# Notebook: a nanobody against the XRE-family regulator from Desulfobacterales

The target is a transcriptional regulator with an XRE-family helix-turn-helix domain, from Desulfobacterales; the chain used here may be one domain of it. Every structure and every binding outcome below was computed, and none was measured.

The site poses a mixed chemical problem. Exposed greasy side chains lie close to acids and bases, and a loop offers backbone polar groups as well as side chains. A binder has to cover the nonpolar surface without burying charge that has no partner.

Target sequence: MAVFADELKRLRQAKQVSTAEAARAVGIPQSRYSELERGVRVAGEGQIERLEKYYEVDAGTLAALMQKQWDELMQAVAA

Starting nanobody, the first reference: QVQLVEYGGGSVQAGGYLRLSCVASGSISDDTPMGWYRQAPGKERELVASIALDIYINYADSVKGRFTISRDNAKNTVYLQMNSLKPEDTAVYYCAAVDPRNRDKAYWGQGTQVTVSS

Numbering is sequential along each chain, so binder positions do not follow an antibody numbering scheme.

On the target, W70, L73, M74 and V77 formed the helical greasy surface, with D71 among them. V40, R41, V42 and A43 lay in the loop, and E35 and E45 in nearby helices. In the starting model, the binder's P33, Y37, L47 and V98 covered much of the greasy surface, Y56 reached both loop and helix, and D31 and R101 formed salt bridges with the target's R41 and E35.

## 1. S50M/R101Y

This variant joined an edit in CDR2, S50->M, to one in CDR3, R101->Y. Predicted binding was essentially unchanged, and the reference stayed as it was. S50 had rested against the target's M74; M50 also reached W70 and D71. R101 had paired with E35 and lain along V40, while Y101 kept V40 and replaced the salt bridge with a hydrogen bond to E35. The binder's N58 gained a hydrogen bond to D71. Broader contact at position 50 may have offset the lost charge pairing, but the pair does not separate the two effects.

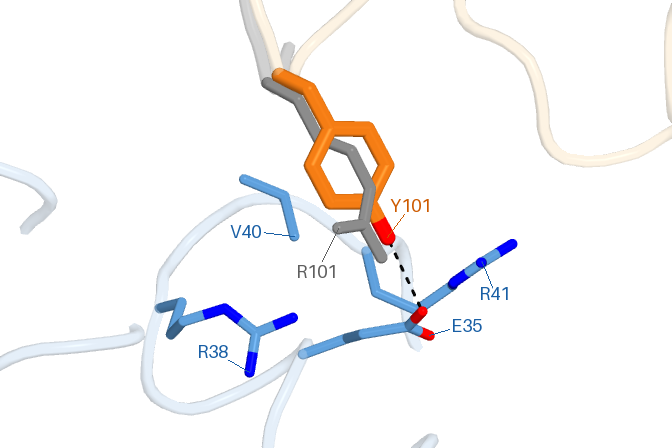
Close-up of R101->Y with the target's E35, R38, V40 and R41; the old side chain is gray, the new one orange and the target residues blue. Throughout, dashed lines are the polar contacts of just the one model drawn; the text follows the consensus of the predictions, so the two can differ.

## 2. I55L/Y56N

Both edits fell in CDR2, I55->L and Y56->N. The modelled interaction got weaker, and neither edit was kept. L55 still rested against the target's E45, much as I55 had. Y56 had touched V42, M66 and Q67 and had hydrogen-bonded to the backbone of A43; N56 retained only V42. The likely reason is that the smaller asparagine could not span the same surface, though the edits were not tested apart here.

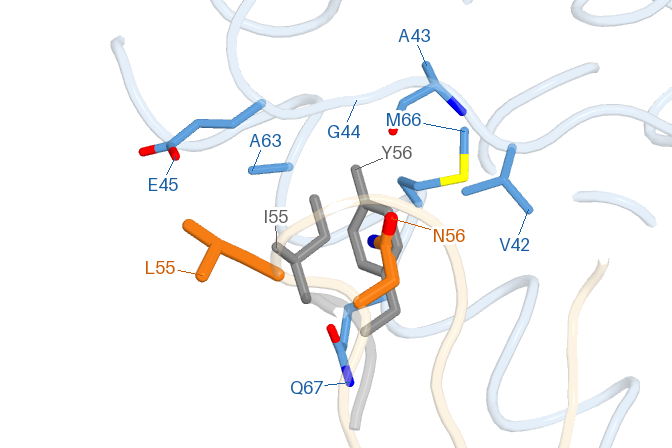
Close-up of Y56->N and I55->L with the target's V42, A43, G44, E45, A63, M66 and Q67.

## 3. R101K

Here one base replaced another in CDR3, R101->K. Predicted binding was unchanged, and the reference kept its arginine. K101 preserved both the salt bridge with the target's E35 and the contact with V40, while sitting near the like charge of R41. The result fits the retention of a long, positively charged side chain, which lysine and arginine share.

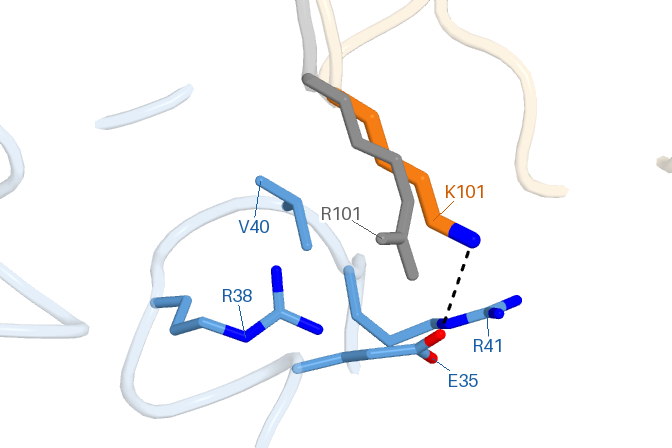
Close-up of R101->K with the target's E35, R38, V40 and R41.

## 4. S50A/Y56D

This variant carried two CDR2 edits, S50->A and Y56->D. Predicted binding was greatly reduced, so the reference stood. A50 touched the target's W70 as well as M74, but D56 made only marginal contact with Q67 and W70. The contacts of Y56 with V42 and M66 were gone, as was its hydrogen bond to the A43 backbone. The whole modelled pose also moved, and the binder's P100 lost W70. A small, charged aspartate is probably a poor substitute for a large aromatic at this partly greasy spot, but the double edit leaves the share of S50->A unknown.

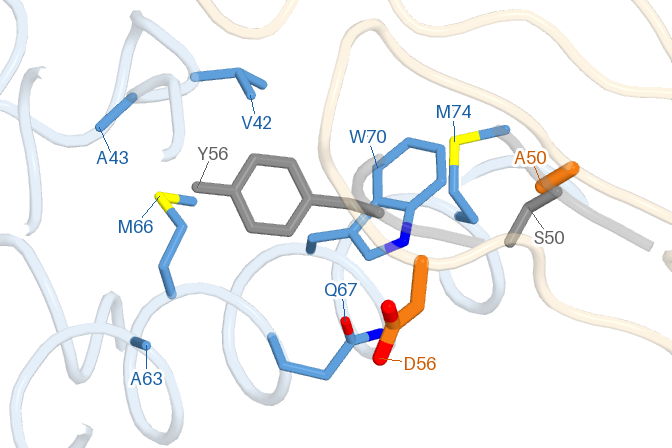
Close-up of Y56->D and S50->A with the target's V42, A43, A63, M66, Q67, W70 and M74.

## 5. V98G/R101G

Two CDR3 side chains were removed together, V98->G and R101->G. The modelled interaction got much weaker, and the reference was retained. V98 had covered the target's L73, M74 and V77, and R101 had held E35 and V40; neither glycine kept a steady contact. The binder's P100 also lost V40 and W70. New contacts appeared elsewhere, including a salt bridge from D31 to the target's R32 and contacts from S50 and A52 to W70, without rescuing the prediction. Glycine has no side chain to fill either place, which probably explains much of the loss, but the two positions cannot be ranked from this result.

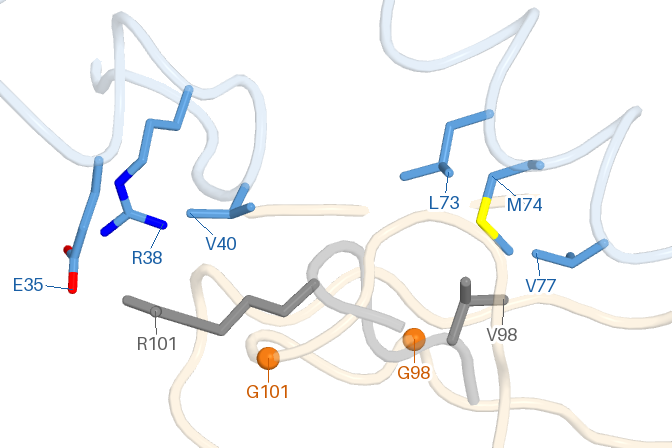
Close-up of V98->G and R101->G with the target's E35, R38, V40, L73, M74 and V77.

## 6. N58R

The edit N58->R placed a base in CDR2, beside an acid on the target. Predicted binding was unchanged all the same, and N58 remained in the reference. Asparagine had rested against D71; R58 kept that contact and added a salt bridge to the same residue. The added charge pairing brought no predicted gain, and the contacts do not show why.

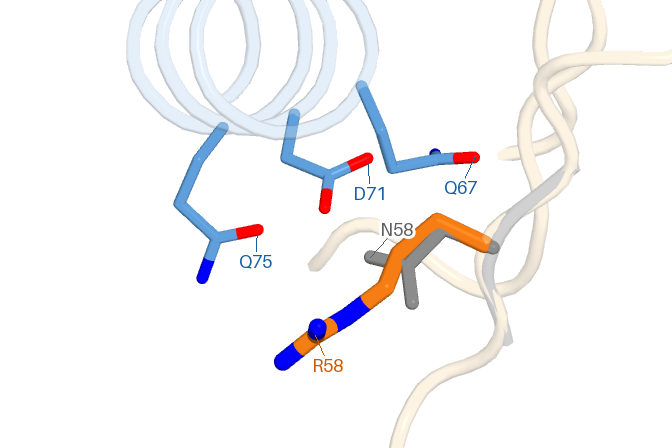
Close-up of N58->R with the target's Q67, D71 and Q75.

## 7. N58H

At the same CDR2 position, N58->H introduced an aromatic ring that can also hydrogen-bond. Again predicted binding held level, and the edit was not carried forward. H58 stayed against the target's D71 and gained hydrogen bonds to D71 and Q75. As with arginine, extra polar contacts were visible in the model but did not improve the prediction, and the contacts offer no clear reason.

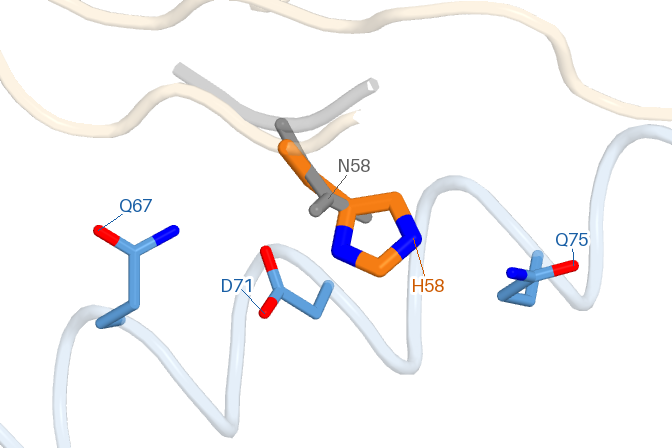
Close-up of N58->H with the target's Q67, D71 and Q75.

## 8. P33T/R101N

This variant combined P33->T in CDR1 with R101->N in CDR3. Predicted binding fell sharply, and the reference did not change. T33 kept P33's contacts with the target's W70 and M74 and added a hydrogen bond to W70. N101, by contrast, lost the salt bridge to E35 and only grazed R38 and V40. The binder's P100 lost V40 and W70, while S50 and Y56 gained W70. Asparagine is shorter than arginine and uncharged, a plausible source of part of the loss; the pair does not isolate it.

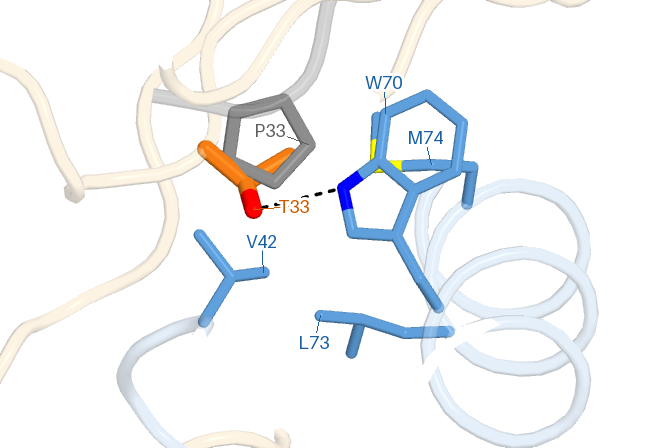
Close-up of P33->T with the target's V42, W70, L73 and M74.

## 9. I55T/P100V

One edit lay in CDR2, I55->T, and the other in CDR3, P100->V. Predicted binding was improved, and both edits entered the reference. The direct contacts hardly changed: T55 still touched the target's E45, and V100 still touched V40 and W70. Differences appeared around them. The binder's Y56 gained W70, R101 gained a hydrogen bond to the V40 backbone, and D104 gained L73, while R103 lost L73. These neighboring contacts may account for the gain, but neither edit can claim it alone.

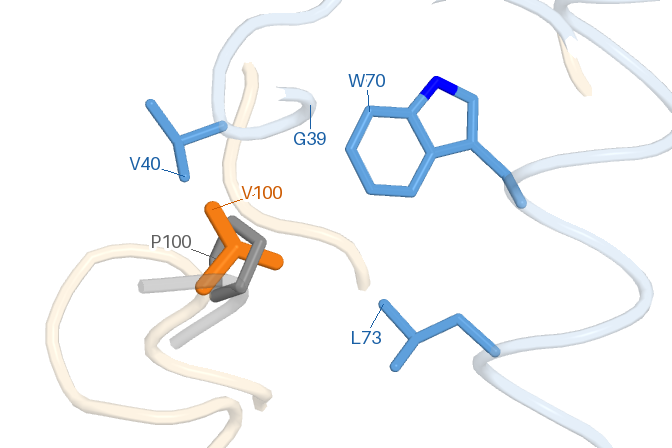
Close-up of P100->V with the target's G39, V40, W70 and L73.

## 10. D31W/N58R

Against the updated reference, this variant paired D31->W in CDR1 with N58->R in CDR2. The modelled interaction got weaker, and both edits were dropped. D31 had formed a salt bridge with the target's R41 and rested against V42; W31 made only slight contact with V40, R41 and V42. R58 again formed a salt bridge with D71. The binder's R101 lost its hydrogen bond to the V40 backbone. Since N58->R alone had been neutral on the earlier reference, suspicion falls on the loss of the acid at position 31, though this background did not test it separately.

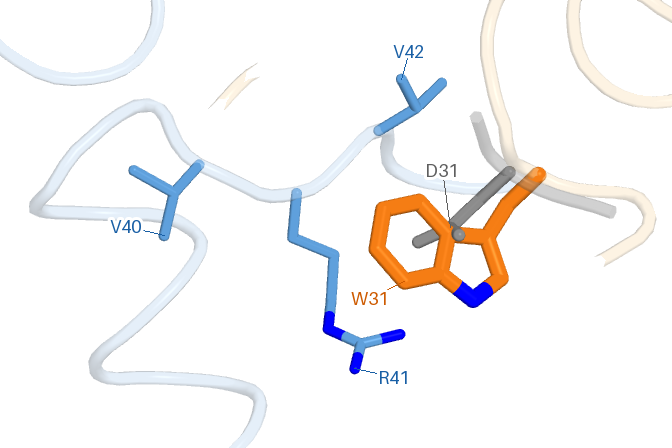
Close-up of D31->W with the target's V40, R41 and V42.

## 11. Y56H

The single CDR2 edit Y56->H exchanged one aromatic side chain for a smaller one. Predicted binding was greatly reduced, and Y56 stayed. H56 kept V42 and the hydrogen bond to the target's A43 backbone, but lost side-chain contact with A43, M66, Q67 and W70. Elsewhere, the binder's D31 lost V42, V100 lost W70 and R101 lost its hydrogen bond to the V40 backbone, against gains of a hydrogen bond from N58 to D71 and contact from R103 to L73. With the A43 hydrogen bond preserved, the loss more likely reflects the reduced reach of the smaller ring.

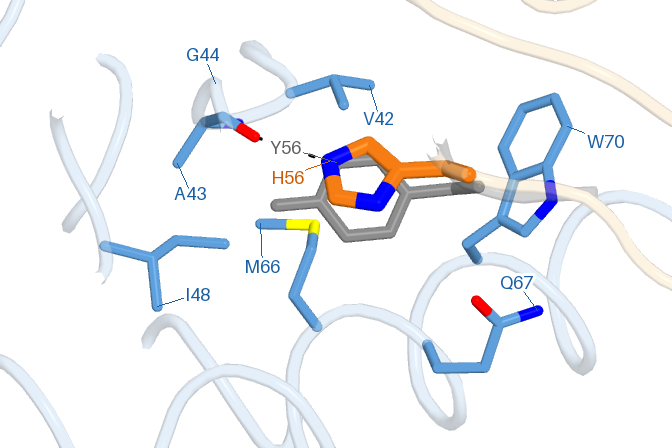
Close-up of Y56->H with the target's V42, A43, G44, I48, M66, Q67 and W70.

## 12. R101Y

The CDR3 edit R101->Y now stood alone on the updated reference. Predicted binding was reduced, and R101 was retained. Y101 touched the target's E35 and V40 and hydrogen-bonded to E35, but the salt bridge and the hydrogen bond to the V40 backbone were gone. The binder's D31 lost V42, Y56 lost W70 and D104 lost L73. The same edit had been neutral alongside S50->M on the starting background; here arginine had an additional polar contact to lose, which may explain the difference.

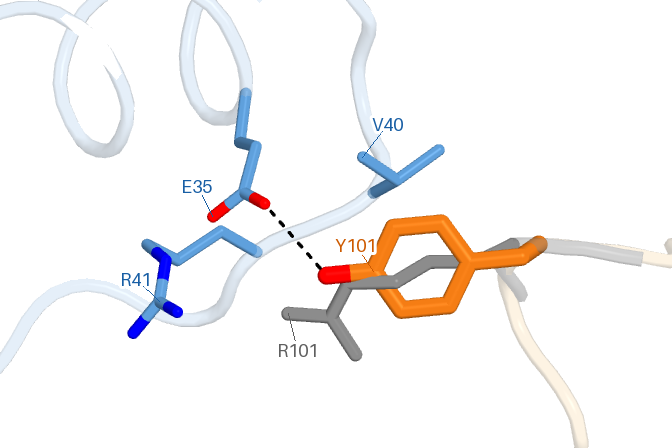
Close-up of R101->Y with the target's E35, V40 and R41.

## 13. N58Y

In CDR2, N58->Y supplied a larger aromatic side chain. Predicted binding was unchanged, and the reference kept asparagine. Y58 remained against the target's D71 and added a hydrogen bond to Q75. Position 58 had now accepted a base, a histidine and a tyrosine without a predicted gain or loss from any single edit, which suggests tolerance of varied size and polarity.

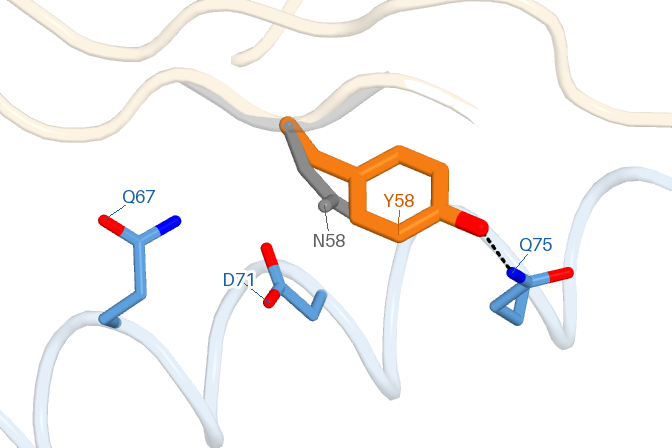
Close-up of N58->Y with the target's Q67, D71 and Q75.

## 14. L53Y/R101Y

This variant added L53->Y in CDR2 to R101->Y in CDR3. Predicted binding was greatly reduced, and neither edit was carried forward. Y53 looked productive locally: it kept the target's V42, reached A43 and G44, and hydrogen-bonded to the V42 backbone. Y101, however, had only faint contact with E35. The binder's D31 lost V42, Y56 lost W70 and V98 lost L73, while R103 gained L73. R101->Y alone had cost less, so L53->Y probably added no benefit in this combination despite its new contacts.

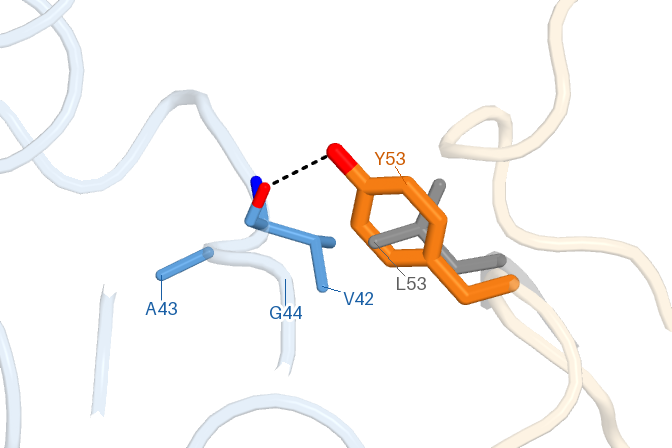
Close-up of L53->Y with the target's V42, A43 and G44.

## 15. R101T

A short, neutral side chain entered CDR3 through R101->T. The modelled interaction got weaker, and the arginine was kept. T101 only skimmed the target's V40, losing the E35 salt bridge and the hydrogen bond to the V40 backbone. The binder's D31 also lost V42. Threonine removed the nearby like charge facing R41, but that relief evidently did not compensate; its shorter length is a likely reason for the lost contacts.

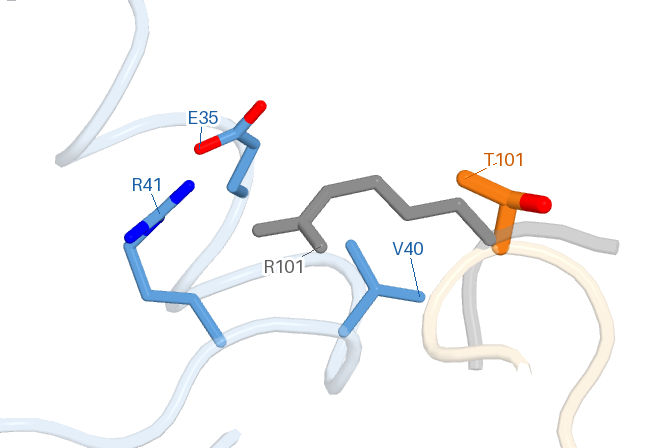
Close-up of R101->T with the target's E35, V40 and R41.

## 16. D104Y

The edit D104->Y replaced a CDR3 acid with a large aromatic. Predicted binding was improved, and Y104 joined the reference. D104 had touched the target's L73; Y104 kept that contact and added a hydrogen bond to the G39 backbone. The binder's D31 exchanged its salt bridge with R41 for a hydrogen bond to the V42 backbone, and R101 lost its salt bridge with E35. Tyrosine's combination of aromatic surface and polarity probably suits this spot, where a greasy side chain and a loop backbone are both within reach.

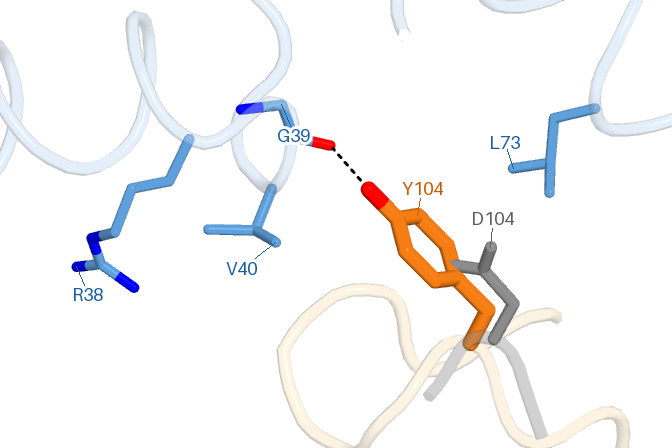
Close-up of D104->Y with the target's R38, G39, V40 and L73.

## The best design and what the target wants

The best design carried I55->T, P100->V and D104->Y, and its predicted binding was far better than that of the starting nanobody. Its interface was modelled with confidence.

Final nanobody sequence: QVQLVEYGGGSVQAGGYLRLSCVASGSISDDTPMGWYRQAPGKERELVASIALDTYINYADSVKGRFTISRDNAKNTVYLQMNSLKPEDTAVYYCAAVDVRNRYKAYWGQGTQVTVSS

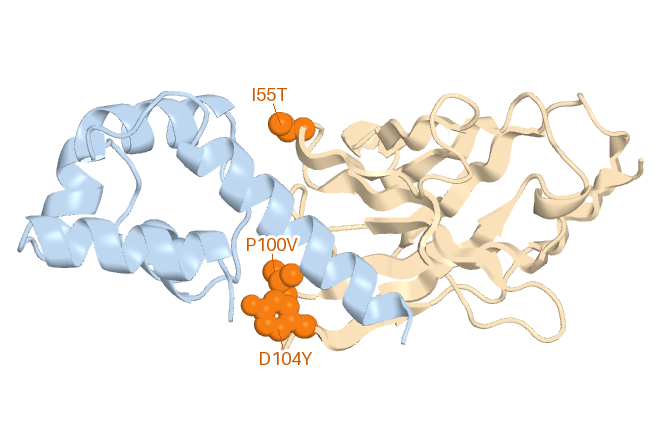
The whole final complex, with the target pale blue, the binder pale orange and the side chains that differ from the start shown as orange spheres.

The predictions favor a binder that covers the target's W70, L73 and M74 while using polar groups to meet the G39 to A43 loop. Position 56 carried much of this work and wants tyrosine: histidine alone was very costly, and asparagine and aspartate fared badly in paired edits. Position 104 favored tyrosine over aspartate.

Position 101 favors a long, basic side chain. Lysine matched arginine on the starting background, threonine was worse later, and tyrosine depended on context. Glycine and asparagine appeared only in poor pairs. The E35 salt bridge is not indispensable, since the best model lacks it while R101 still meets V40.

An acid at position 31 looks preferable to tryptophan, with the doubt that comes from a paired test. Valine at 100 and threonine at 55 are supported only together. Greasy contact from V98 is worth keeping, though its removal was never tested alone. Position 58 is permissive, so added contacts there should not be counted as gains.

What to avoid is shrinking or charging position 56, shortening position 101, or trusting one new hydrogen bond when the surrounding contacts are lost.